Tuning a minibinder against a HutD family protein

The starting design is a 75-residue helical minibinder, and its target is a HutD family protein from a Deltaproteobacteria bacterium.

Target sequence: MAREIERSTWRTQAWKNGLGVTHEIWREPDTEDFAVRVSLAEVTASGPFSQFPGYHRWTFFVGPASIKLGEVTLDEPGHHIWSPGTAPIHAELRGGPTRLLNVLARSDLIADYGETTSAVRFRFEVAQQRAWLYEPALVCDTAGCVWVAAKG

Starting binder: MAKFSPREKRLLRQGFDFFVLNRPKIREAGEKRGEAMRELLEEFLAGQGQSLDSLPPEVREEFFRYMEELEEEIQ

The binder lies against the target's strands and neighbouring loops, mainly through helix 1. Binder F18, V20 and L21 provide nonpolar packing, while R10, Q14, D17, R23 and R27 make hydrogen bonds or salt bridges. Helix 2 adds contacts with target W82 and K151. All structures and binding effects here are computed predictions, not experimental findings. Each trial alters the best binder so far, which I call the working design.

Trial 1. F18→I, applied to helix 1, is predicted to yield a much looser binder. The phenylalanine rests against target W82, S83 and P84, whereas the isoleucine variant has no reliable docked position. A short, branched side chain probably cannot cover that patch as a flat ring does.

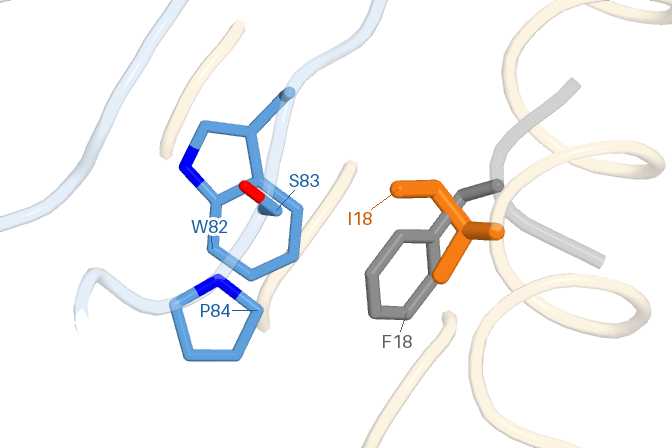
F18→I beside target W82, S83 and P84, with the old side chain gray, the new one orange and target residues blue. Only one of the repeated predictions is pictured each time, with dashes for its possible hydrogen bonds; the discussion ignores those that don't recur across predictions.

Trial 2. If we introduce E43→T in helix 2, we should see steady binding. The glutamate leans on target W82, while threonine only grazes W82 and P84, and binder R10 loses its hydrogen bond to the target Y113 backbone. Those losses seem affordable, but with no gain, E43 stays.

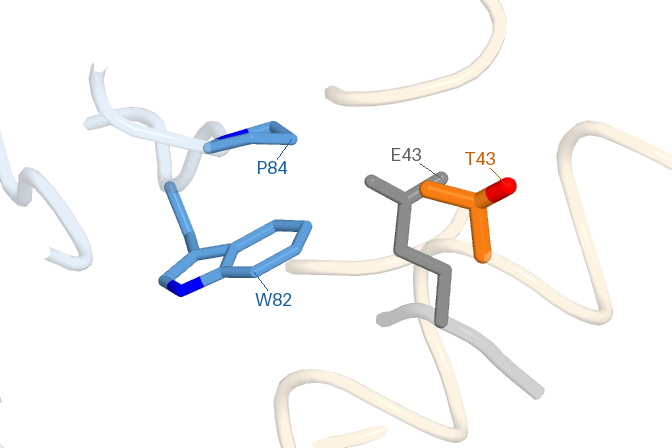
E43→T with target W82 and P84.

Trial 3. The F18→L, R27→I, F44→I mutant should bind far less avidly than the working design. It gives up the ring at 18, a salt bridge from helix 1 to target E71, and a helix 2 phenylalanine that brushes target W82. No dependable complex emerges, and this trial alone cannot apportion the blame.

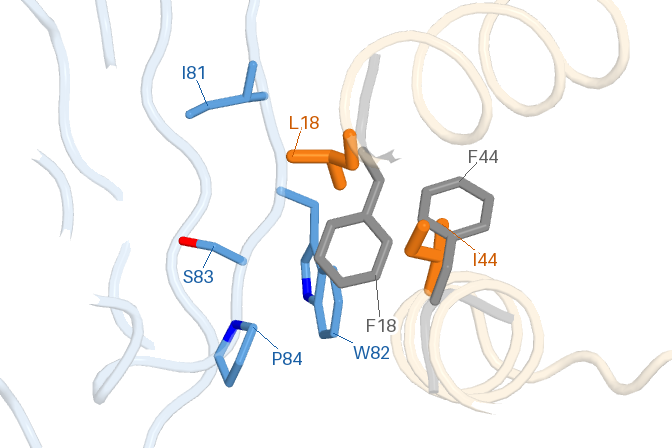
F18→L and F44→I overlaid on the earlier pose, with target I81, W82, S83 and P84.

Trial 4. Engineered into the working design, R23→L, K32→N and M37→L are predicted to preserve binding. Binder R23 packs and forms a salt bridge with target E71, which leucine hardly reaches. Loop position 32 and helix 2 position 37 make no lasting target contact either way. That bridge looks dispensable in this combination, but the swaps are not kept.

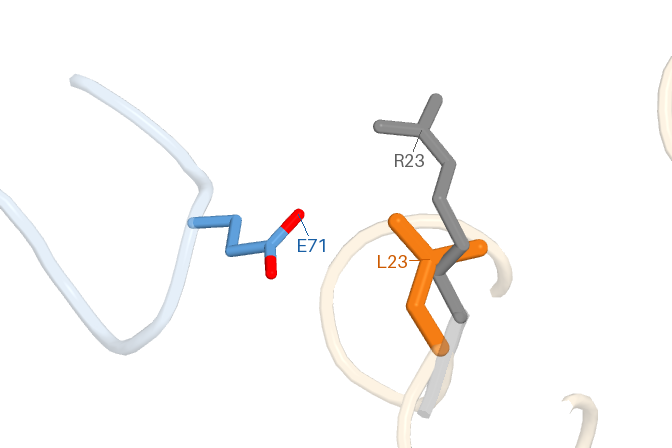
R23→L beside target E71.

Trial 5. F18→L, applied by itself, yields a much looser binder in the prediction. The ring's packing on target W82, S83 and P84 gives way to an uncertain pose, so this swap could account for trial 3. Leucine and isoleucine are both hydrophobic, which suggests that the patch specifically favors an aromatic face.

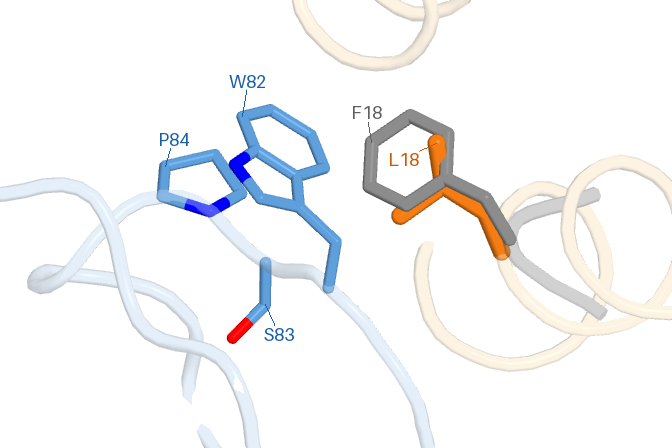
F18→L with target W82, S83 and P84.

Trial 6. If we introduce L21→M in helix 1, we can expect looser binding. Leucine nestles against target I81 and I89, but the methionine variant cannot be placed with confidence. A compact, branched side chain may fit those isoleucines better than a longer, more flexible one.

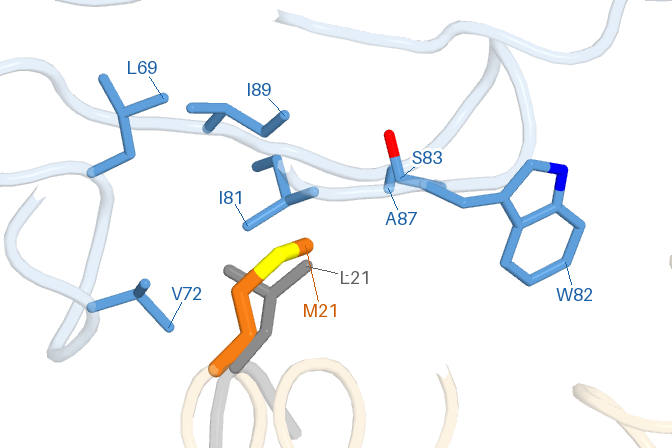
L21→M among target L69, V72, I81, W82, S83, A87 and I89.

Trial 7. The G49→E mutant should bind far less avidly than the working design. This loop glycine, just after helix 2, skims target I110 and K151, and with glutamate the docking becomes unreliable. So light a contact doesn't explain the loss, though space may be tight or the turn may need glycine's backbone freedom.

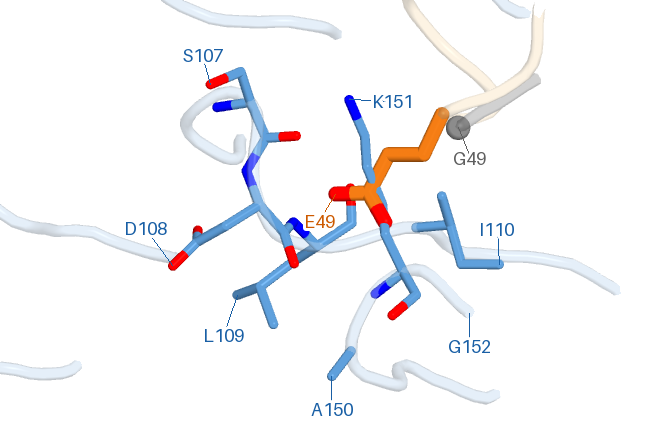
G49→E overlaid on the earlier pose, with target S107, D108, L109, I110, A150, K151 and G152.

Trial 8. Engineered into helix 1, R7→K is expected to preserve binding. Arginine only brushes target T116 and T117, and lysine keeps the charge without any persistent contact. This edge of the interface seems to contribute little, and R7 stays.

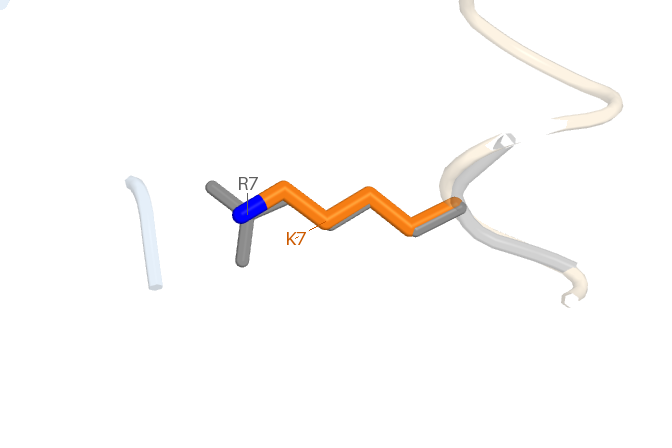
R7→K, with the old binder overlaid on the new pose and no target residue near enough to draw.

Trial 9. F44→K, applied to helix 2, is predicted to yield a much looser binder. Phenylalanine makes only glancing contact with target W82, yet the lysine variant has no convincing pose. Perhaps a charge is costly in this nonpolar spot, either against the target or within the binder's own fold.

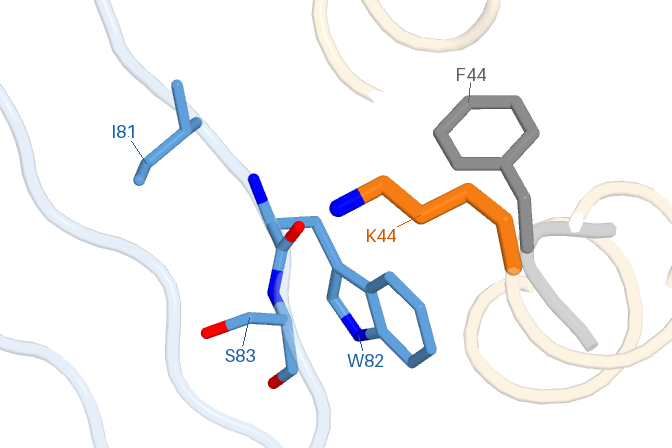
F44→K overlaid on the earlier pose, with target I81, W82 and S83.

Trial 10. If we introduce Q48→N at the end of helix 2, we should see tighter binding. Glutamine just skirts target W58, W82 and I110, whereas asparagine hydrogen-bonds to W58 and packs against W82. Being one carbon shorter apparently puts the amide in a better place. Elsewhere, binder R10 gains packing on target Y113, and binder R13 gains a salt bridge to target E76. N48 joins the working design.

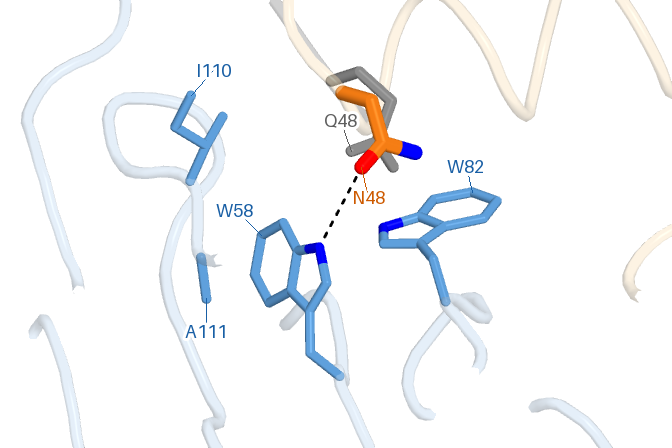
Q48→N with target W58, W82, I110 and A111.

Trial 11. The R13→F mutant should bind far less avidly than the working design. This helix 1 arginine pairs with target E76 and lies against target H79, and without it no trustworthy pose appears. A ring might pack on histidine, but it cannot replace the charge pairing, which probably explains the loss.

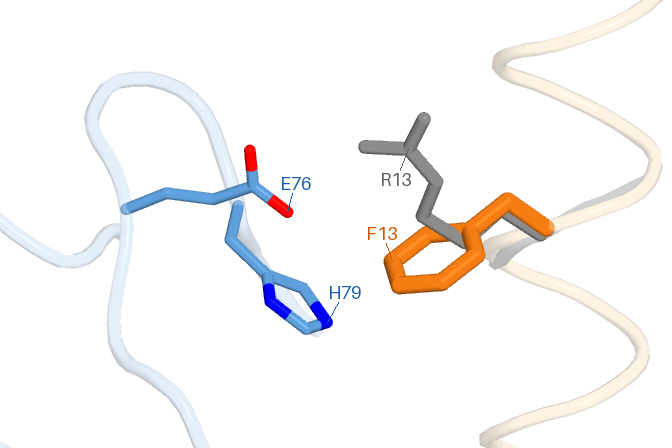
R13→F overlaid on the earlier pose, with target E76 and H79.

Trial 12. Engineered into the working design, F44→M is predicted to tighten binding. By now binder F44 packs against target W82, and methionine does too, so the contacts don't explain the gain. A flexible nonpolar chain may settle against the tryptophan more easily, without the charge that lysine brings. M44 is carried forward.

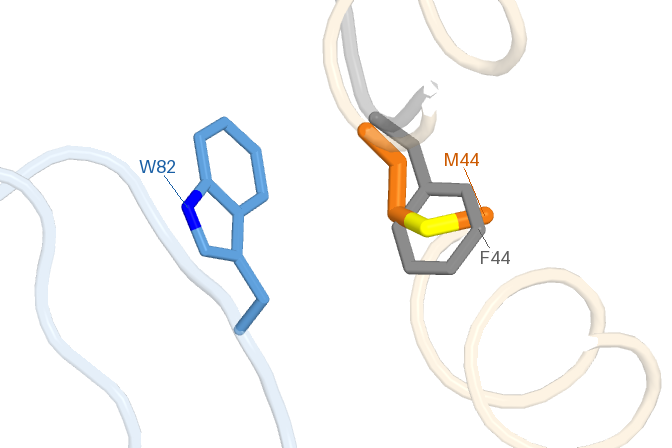
F44→M beside target W82.

Trial 13. R13→Q, E43→R and A46→L, applied together, yield a much looser binder in the prediction. Beforehand, binder R13 engages target E76 and H79, E43 rests on target W82, and the A46 backbone hydrogen-bonds to target K151. Afterwards the placement is uncertain. Losing the R13 charge would fit trial 11, but either helix 2 swap could also contribute.

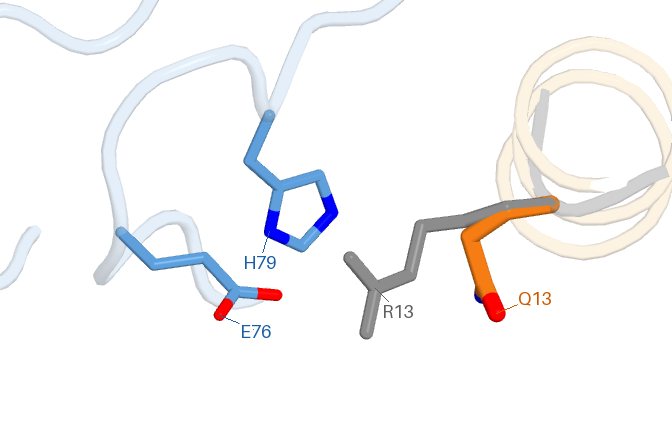
R13→Q overlaid on the earlier pose, with target E76 and H79.

Trial 14. If we introduce Q14→A, A36→E and Y66→D, we can expect much looser binding. Binder Q14 hydrogen-bonds to and packs against target H80, while A36 in helix 2 and Y66 in helix 3 have no regular target contact. The variant finds no secure pose. Removing the amide is an obvious suspect, although the two new charges might disturb the binder's fold.

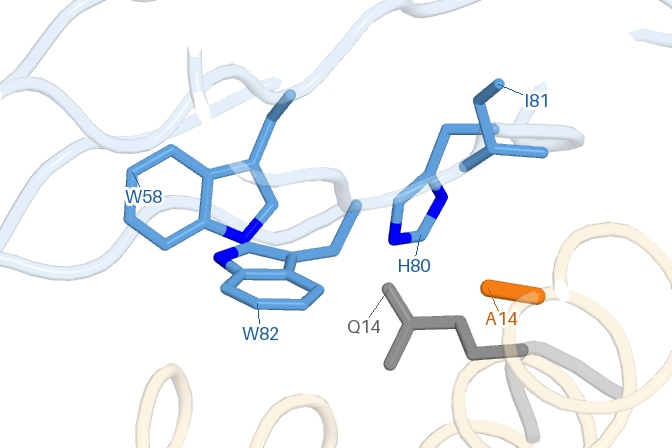
Q14→A overlaid on the earlier pose, with target W58, H80, I81 and W82.

Trial 15. The R10→Q mutant should bind less avidly than the working design. This helix 1 arginine packs on target Y113 and hydrogen-bonds to its backbone. Glutamine keeps that bond and adds one to target D112, but loses the packing. Arginine's reach, and perhaps its charge near the target's acidic D112 and E115, seem worth more than the new bond.

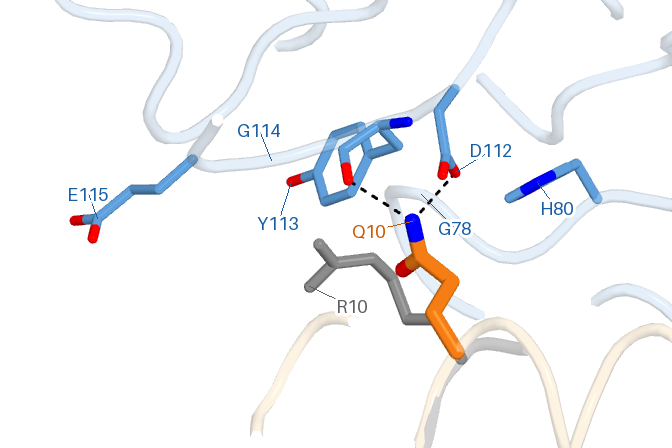
R10→Q with target G78, H80, D112, Y113, G114 and E115.

Trial 16. Engineered into the binder's N-terminal loop, K3→N is predicted to preserve binding. Neither side chain keeps in touch with the target, so one polar residue plausibly serves as well as another. K3 stays.

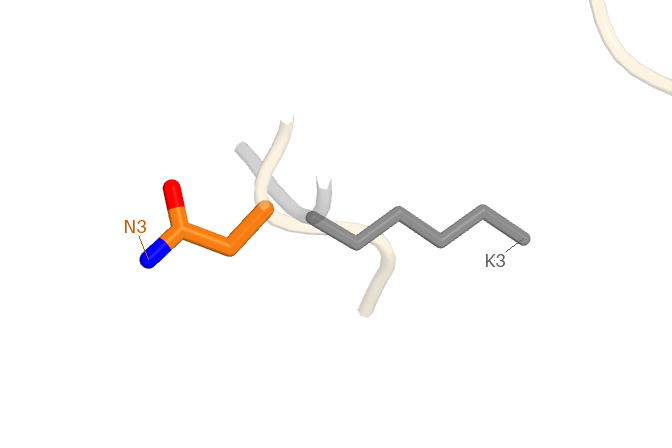
K3→N, with no target residue near enough to draw.

Trial 17. F18→Y, A46→E and Q50→H, applied together, are expected to yield a tighter binder. Tyrosine keeps the ring's packing on target W82, S83 and P84. Binder position 46 keeps its backbone hydrogen bond to target K151, and loop position 50 has no stable target contact before or after. The glutamate might attract K151, but the contacts don't explain the gain and no swap can be credited alone. All three are kept.

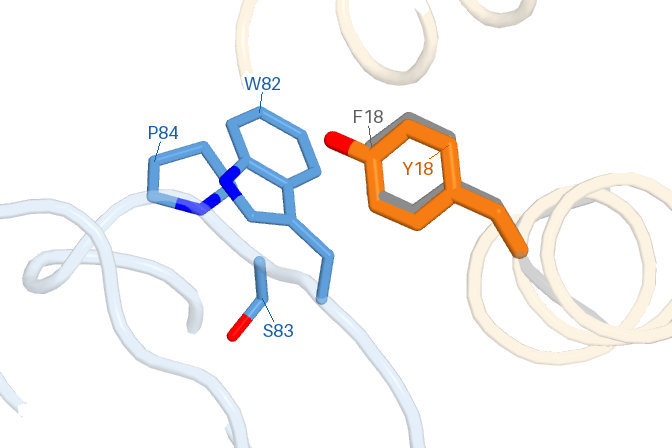
F18→Y with target W82, S83 and P84.

The best design overall carries F18→Y, F44→M, A46→E, Q48→N and Q50→H. It has a confidently modelled interface and is predicted to bind far better than the start.

Final binder: MAKFSPREKRLLRQGFDYFVLNRPKIREAGEKRGEAMRELLEEMLEGNGHSLDSLPPEVREEFFRYMEELEEEIQ

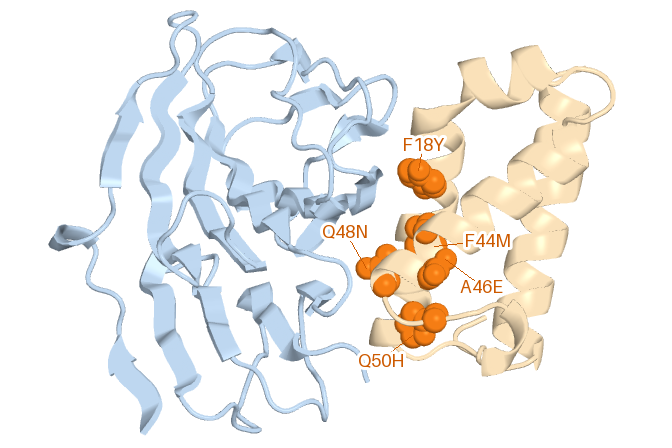
The final complex, with the target pale blue, the binder pale orange and the changed side chains as orange spheres.

So what does this target want? The predictions favor a binder that gathers around target W82, with an aromatic ring at 18, methionine at 44, and asparagine at 48 bonding to target W58. Along helix 1, they favor leucine at 21 against target I81 and I89, arginine at 10 on target Y113, and arginine at 13 paired with target E76. Binder Q14 on target H80, D17 on H79 and V20 on E71 and V72 also belong to the interface, though none is tested alone. Binder positions 3, 7, 23 and 43 look more forgiving.

The predictions argue against leucine or isoleucine at 18, methionine at 21, lysine at 44, glutamate in place of G49, and removing the arginine at 10 or 13.